Student: The target is a bacterial Crp/Fnr family transcriptional regulator: MSFKKGQIIFKEGGHPLGIYCVNEGKVKVSHSGQDGKDQIIHLAKNGDVLGYRALLSSEKYNATAVAIDDTKVCFVPKDAFFQVLKTSHGLSLEIIKLLATELRRAVDTITDLAQKPVRERTAEALLFLKETYGFEEDGATIDVVLSREDIANLVGTATETAIRLLSEFKNDKIVEFVGKKIKIIDMAKLVKTANILY

The starting nanobody, numbered sequentially along its chain, is: QVQLVESGGGLVQAGGSLRLSCAASGSTFDFFAMGWYRQAPGKQRELVAAILRGGVTNYGDFVKGRFTISRGNAKNTVYLQMNSLSVEDTAVYYCAALEIADWTNKHLYWGQGTQVTVSS

The two are predicted to dock like this:
Amino acid sequence: MSFKKGQIIFKEGGHPLGIYCVNEGKVKVSHSGQDGKDQIIHLAKNGDVLGYRALLSSEKYNATAVAIDDTKVCFVPKDAFFQVLKTSHGLSLEIIKLLATELRRAVDTITDLAQKPVRERTAEALLFLKETYGFEEDGATIDVVLSREDIANLVGTATETAIRLLSEFKNDKIVEFVGKKIKIIDMAKLVKTANILY
Amino acid sequence: QVQLVESGGGLVQAGGSLRLSCAASGSTFDFFAMGWYRQAPGKQRELVAAILRGGVTNYGDFVKGRFTISRGNAKNTVYLQMNSLSVEDTAVYYCAALEIADWTNKHLYWGQGTQVTVSS
Repeated sequence: MSFKKGQIIFKEGGHPLGIYCVNEGKVKVSHSGQDGKDQIIHLAKNGDVLGYRALLSSEKYNATAVAIDDTKVCFVPKDAFFQVLKTSHGLSLEIIKLLATELRRAVDTITDLAQKPVRERTAEALLFLKETYGFEEDGATIDVVLSREDIANLVGTATETAIRLLSEFKNDKIVEFVGKKIKIIDMAKLVKTANILY
Repeated sequence: QVQLVESGGGLVQAGGSLRLSCAASGSTFDFFAMGWYRQAPGKQRELVAAILRGGVTNYGDFVKGRFTISRGNAKNTVYLQMNSLSVEDTAVYYCAALEIADWTNKHLYWGQGTQVTVSS
């Protein structure tokens, strides 16, 4: 299956029909809050599997997956997926471990969002984007196109706040803008600003 | 299960040096960052040094070039070379490791700590 940039792969409120494996591309997964504000909860890359939580719990999707660039996925229908689970005790154990680990680590994410200053979270988000998608050939421009609204939704803040903080990072000579892309020009300052190991 | 084990602490005279080491067991992940915090009695825990997967380092302001964090040859091993120690450096030093599998899938591991005591 192929998805163009901006196309929805699965939508919040939809019924899960199977799981998606990203063969090539980039996907954002977001959850809409009560006021319609989005929070990005996952940025997917090659090899990532999507849509298994709702499928495993027999619930509707609570998040929307959107292609960030042209994306190719493999689709595994739910009956095939559950048949493999029934016949592979090892795979079932690995999925249980994956889910338990994700649940444990969600607590750390909640604490981070509640306690870490937004300036530090914005810097941390840029480091995370670079670790997830890498650099372009220039070795400094993060290899992803995200709107300022997308960056705000990743960080968990208002779009105006993300715009202001990114402008401050530019003025402090931490980053530069290459169109919609972000170039890291002082990695040491970015790391210090992110307050890693917080 | 991930465990961080510190070693290299102890008693040293002012002006002396110590090398702390930390090794992680039970993980096949490369940590996003590893580093050291310290806590003296009655004080808050403070960052000493951090090193990211890519080798970029960050130090607490009090370090002033006296300490150097580095990665070991073994996976998930870090060292803290501490030079020109003073009485103010007396604290329990904790190894920390940050795993980030995804934006909403982060975990910070802590070691049990190793005591560093600097005598005058």

Tutor: All structures and outcomes here are computed predictions, untested by experiment.

Student: What happens with the binder mutations Asn58 to Ile, Trp103 to Tyr, Asn105 to Val and His107 to Ile?

Tutor: Predicted binding is stronger, and this variant becomes the incumbent. Asn58 met target Lys192, while Ile58 also reaches Ala188, Val191 and Leu197, a nonpolar patch that plausibly suits it. Tyr103 keeps target Leu154 but trades Glu124, Ala125 and Phe128 for Ile41 and a hydrogen bond to the Ile40 backbone. Val105 moves to target Glu124 and Ile196, and Ile107 has no steady partner. The pose shifts too, so no single mutation earns the credit.

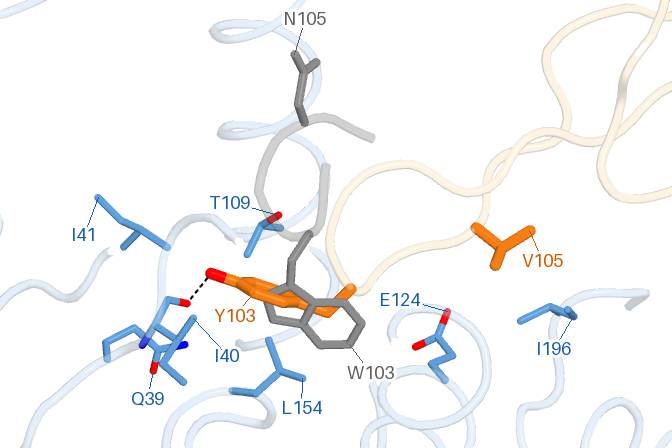
Trp103 to Tyr and Asn105 to Val, with old side chains gray and new ones orange, near target Ile40, Ile41, Glu124, Leu154 and Ile196 in blue. These views use one predicted model apiece and draw its polar contacts as dashes; only those that persist from model to model count as bonds in the text.

Student: What about Leu52 to Phe, Tyr59 to His and Ile100 to Val?

Tutor: They are predicted to impair binding greatly. Phe52 settles against target Val191 and Leu197, and position 59 still only grazes Lys192. However, Val100 loses the isoleucine's hold on target Leu127, Phe128 and Glu131, so its shorter reach may be part of the cost.

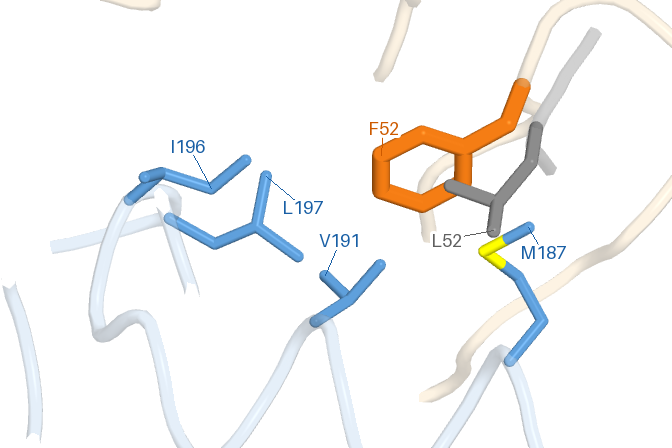
Leu52 to Phe, with target Met187, Val191, Ile196 and Leu197.

Student: And Arg53 to Asn alone?

Tutor: It is predicted to be harmless, with no clear gain, so Arg53 stays. Its salt bridge to target Glu131 gives way to faint contact with Lys130 and Glu131. The bridge may be worth little because the positive Lys130 lies beside it.

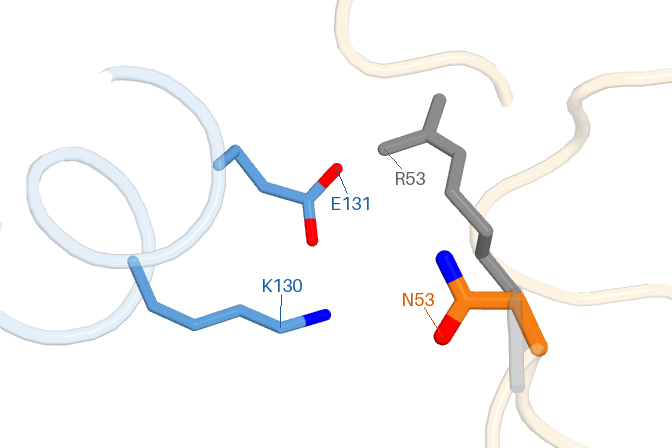
Arg53 to Asn, with target Lys130 and Glu131.

Student: How do Ile58 to Trp, Asp102 to Trp and Thr104 to Tyr fare?

Tutor: This variant is a poorer predicted binder. Trp58 covers the same target residues as isoleucine. Trp102 leaves target Arg105 and only brushes Asp48, while Tyr104 moves from target Asp112 to Arg105. Binder Leu47, Val56 and Tyr103 lose contacts, suggesting that the added bulk unsettles the fit.

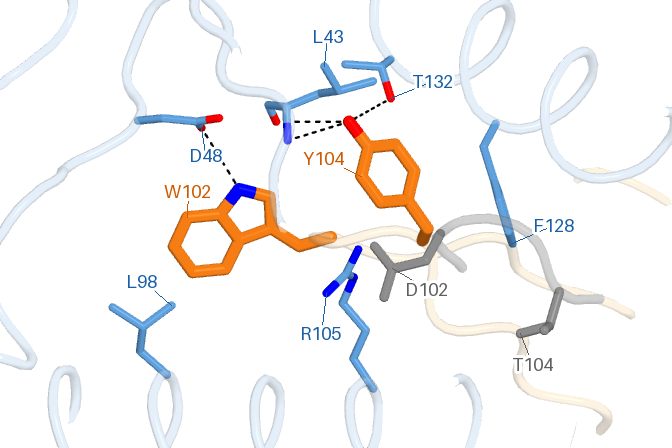
Thr104 to Tyr and Asp102 to Trp near target Asp48, Arg105 and Phe128, with the old binder laid onto the new pose.

Student: What does Ile100 to Met do?

Tutor: Predicted binding is about the same, and the incumbent stays. Methionine lies against target Leu127, Phe128 and Glu131 just as isoleucine does. This CDR3 position seems to accept different nonpolar shapes if they reach far enough.

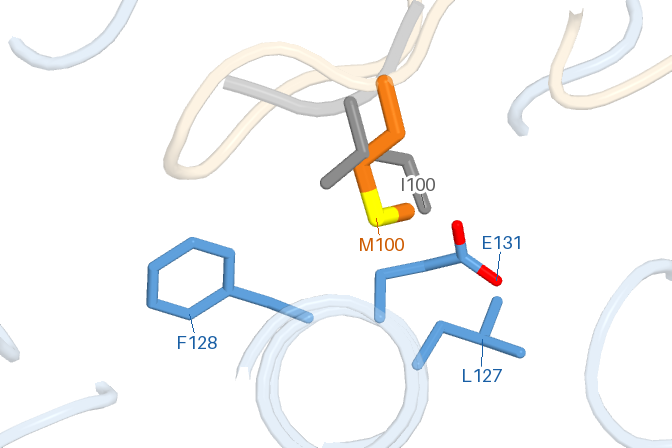
Ile100 to Met, with target Leu127, Phe128 and Glu131.

Student: And Ala50 to Trp?

Tutor: It is predicted to be very harmful. Ala50, in CDR2, sits against target Leu197, whereas tryptophan merely skims Val191. The binder's framework Tyr37 also loses its packing and hydrogen bond with Leu197, though new contacts form elsewhere. The likely explanation is that a large ring has no room here.

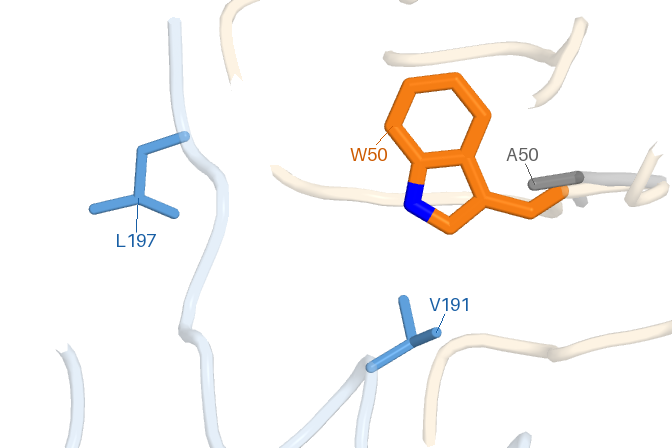
Ala50 to Trp, with target Val191 and Leu197.

Student: What about Phe32 to Ile, Ala50 to Val, Leu52 to Val and Asp102 to Tyr?

Tutor: Predicted binding is much weaker. Tyr102 keeps target Arg105 and adds Ile41, His42 and Phe128, while Val50 and Val52 touch Leu197 and Val191, respectively. But Ile32 lacks the phenylalanine's contact with target Ile196, and binder Leu47 comes off Leu197. New CDR3 contacts apparently cannot offset the other changes, though the blame cannot be assigned.

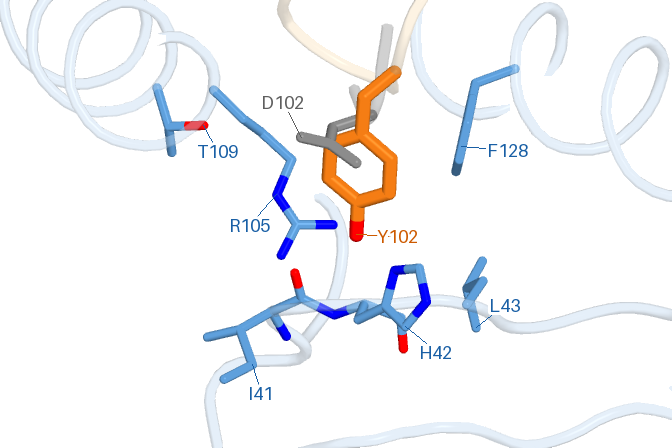
Asp102 to Tyr, with target Ile41, His42, Arg105 and Phe128.

Student: How about Ile58 to Asn, Glu99 to Tyr and Lys106 to Arg?

Tutor: Together they are predicted to impair binding. Arg106 keeps the salt bridge to target Asp112 and adds another to Glu124, while Tyr99 finds no lasting partner. Asn58 gives up target Ala188, Val191 and Lys192, and that lost packing may outweigh the new charge pair.

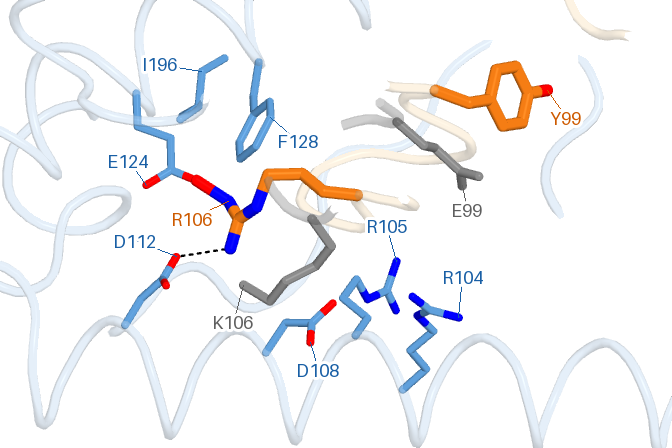
Lys106 to Arg and Glu99 to Tyr, with target Arg104, Arg105, Asp112, Glu124 and Phe128.

Student: What comes of Ala50 to Ser, Tyr103 to Trp and Ile107 to Arg?

Tutor: This is a better predicted binder, and all three mutations carry forward. The restored Trp103 keeps target Ile41 and Leu154, adds His42, Leu43 and Phe128, and hydrogen-bonds to His42. Ser50 has only slight contact with target Leu197, and Arg107 now rests against target Arg104 despite their like charges. The broader ring is a plausible source of the gain, but its effect is not isolated.

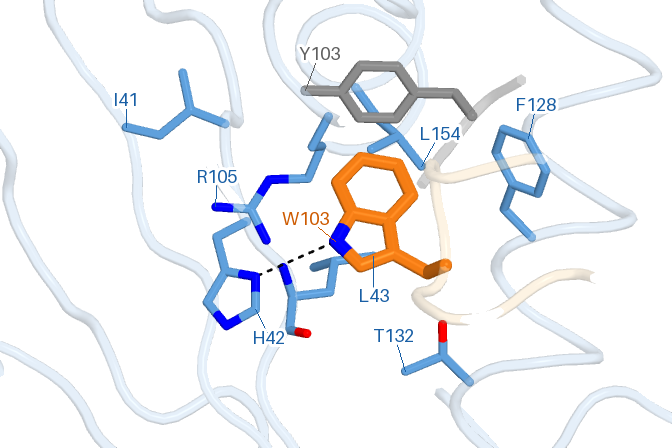
Tyr103 to Trp near target Ile41, His42, Leu43, Phe128 and Leu154, with the old binder laid onto the new pose.

Student: From there, what about Ile58 to Asn, Thr104 to Phe and Lys106 to Arg?

Tutor: Predicted binding is far weaker. In the incumbent, Ile58 covers target Ala188, Val191 and Lys192, Thr104 touches Phe128, and Lys106 pairs with Asp112 and Glu124. The variant cannot be placed reliably, so there are no new contacts to explain the drop.

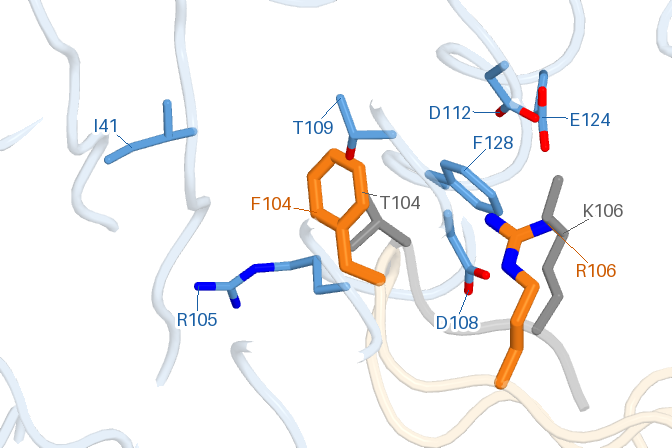
Lys106 to Arg and Thr104 to Phe near target Asp112, Glu124 and Phe128, with the variant laid onto the incumbent's pose.

Student: And Ser50 to Leu, Arg53 to Glu, Thr57 to Trp and Ile58 to Tyr?

Tutor: These CDR2 mutations are predicted to be very harmful. No trustworthy bound arrangement emerges, so any reason is conjecture. Leu50 may crowd target Leu197, Glu53 would face the like-charged target Glu131, and the new rings may fit badly around target Ala188.

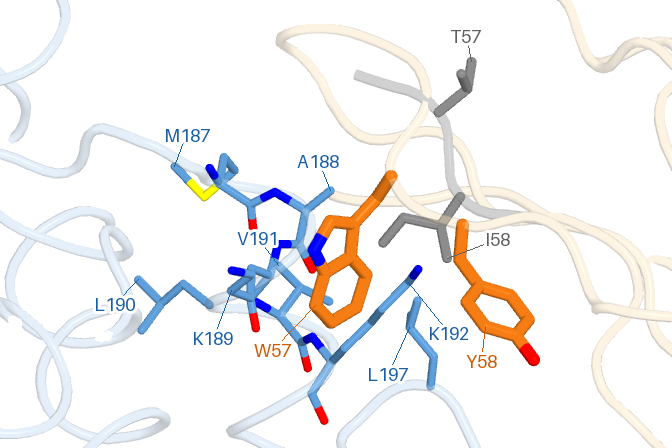
Ile58 to Tyr and Thr57 to Trp near target Ala188, Val191 and Lys192, with the variant laid onto the incumbent's pose.

Student: What about Arg53 to Asn, Ile58 to Trp, Lys106 to Ser and Arg107 to Lys?

Tutor: That variant is a much poorer predicted binder, and its position on the target is uncertain. Serine cannot replace the salt bridges from Lys106 to target Asp112 and Glu124, which makes it a suspect. Asn53 made little difference alone earlier, but Trp58 and Lys107 could also contribute.

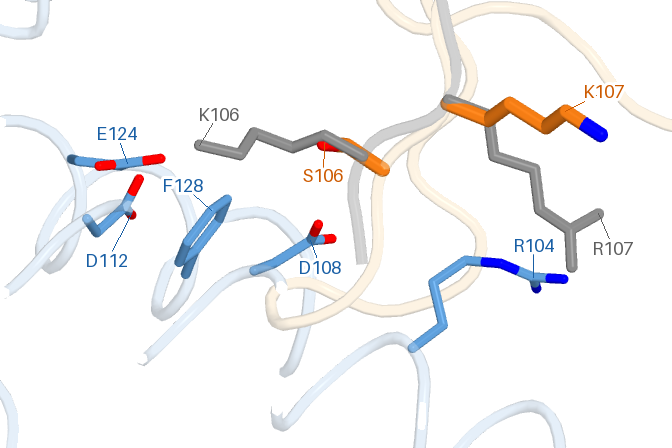
Lys106 to Ser and Arg107 to Lys near target Arg104, Asp112 and Glu124, with the variant laid onto the incumbent's pose.

Student: How do Val56 to Ile, Ile58 to Lys, Trp103 to Tyr and Thr104 to Phe fare?

Tutor: They are predicted to impair binding severely, leaving no dependable pose. Judging from the incumbent, Lys58 would bring positive charge beside target Lys192, and Tyr103 would offer less surface to target Phe128 and Leu154. Both reasons are only inferences.

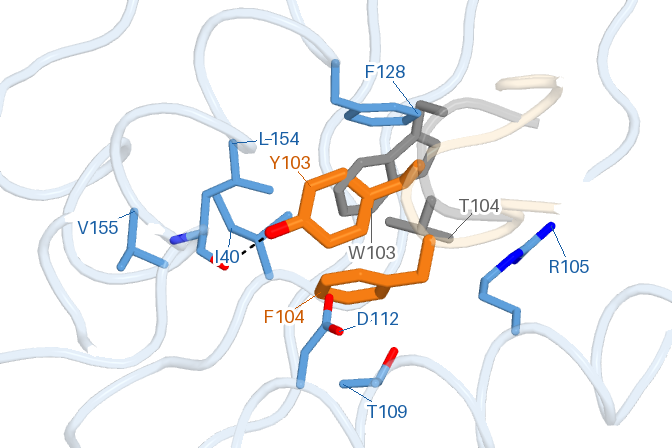
Trp103 to Tyr and Thr104 to Phe, with target Arg105, Thr109, Phe128 and Leu154.

Student: What does Thr104 to Pro do?

Tutor: It is predicted to improve binding and joins the incumbent. Threonine touched target Phe128, whereas proline lies along the target helix at Arg105, Asp108 and Thr109. Binder Trp103 trades target His42 and Leu43 for Glu124 and Ala125, and binder Val105 gains Asp108. This mutation stands alone, so it earns the credit. Proline restricts the backbone and may hold CDR3 in a better-fitting shape.

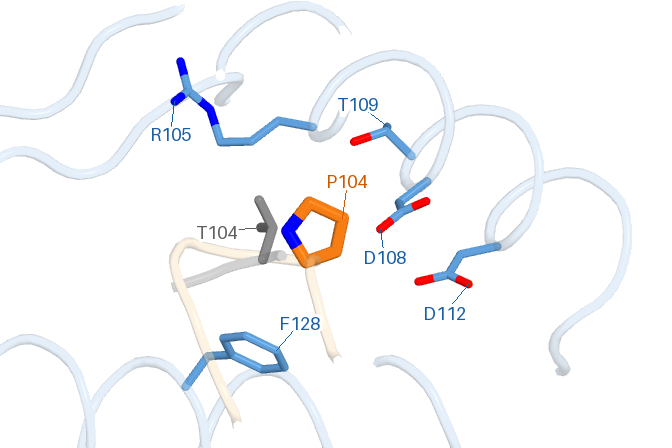
Thr104 to Pro, with target Arg105, Asp108, Thr109 and Phe128.

Student: And Ile58 to Val, Asp102 to Tyr and Val105 to Tyr?

Tutor: Predicted binding is much weaker. The shorter Val58 loses target Val191 and Lys192 and hardly reaches Ala188. Tyr102 swaps light contacts for target Lys45, while Tyr105 keeps target Arg104 but loses Arg105 and Asp108. Binder Lys106 also loses its backbone hydrogen bond to Arg104, so the cost may be shared between CDR2 and CDR3.

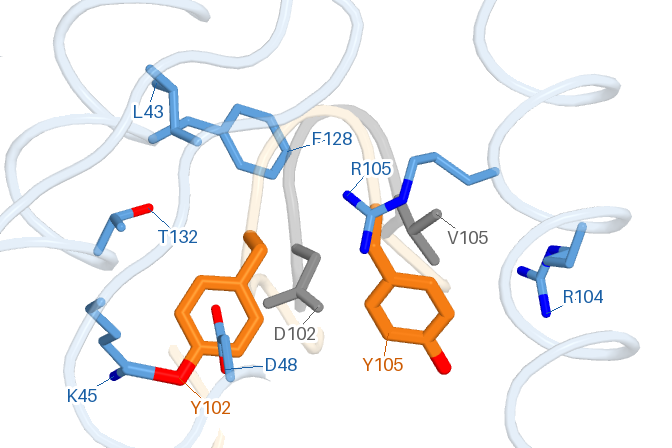
Val105 to Tyr and Asp102 to Tyr, with target Lys45, Arg104 and Arg105.

Student: Which design is best overall?

Tutor: The incumbent with Pro104, a far better predicted binder than the start, with a confidently modelled interface. It carries Ala50 to Ser, Asn58 to Ile, Thr104 to Pro, Asn105 to Val and His107 to Arg: QVQLVESGGGLVQAGGSLRLSCAASGSTFDFFAMGWYRQAPGKQRELVASILRGGVTIYGDFVKGRFTISRGNAKNTVYLQMNSLSVEDTAVYYCAALEIADWPVKRLYWGQGTQVTVSS

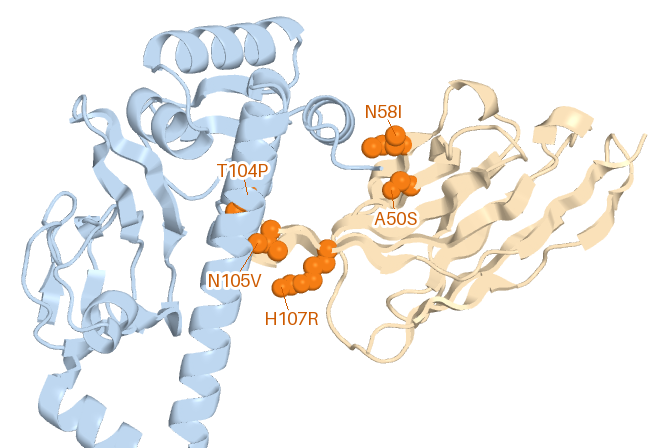
The whole final complex, with the target pale blue, the binder pale orange and the side chains that differ from the start as orange spheres.

Student: What does this target want from a binder?

Tutor: The predictions favor nonpolar cover for the target's Ala188, Val191 and Ile196 through Tyr198, supplied by binder Phe32, Tyr37, Leu52, Val56, Ile58, Leu98 and Leu108. Isoleucine looks best at 58, since every variant replacing it fares worse, although always alongside other mutations.

In CDR3, they favor isoleucine or methionine at 100 against target Phe128, tryptophan at 103 against Phe128 and Leu154, and a positive side chain at 106 facing Asp112 and Glu124. Binder Pro104 and Val105 fit along the target helix around Asp108, with the clearest evidence for proline. The salt bridge from binder Arg53 appears dispensable.

They favor keeping binder position 50 small and avoiding tryptophan there. More tentatively, because those mutations come in groups, they disfavor shortening 100 or placing aromatic rings at 102 and 104. Extra contacts are no guarantee of stronger predicted binding when existing packing is lost.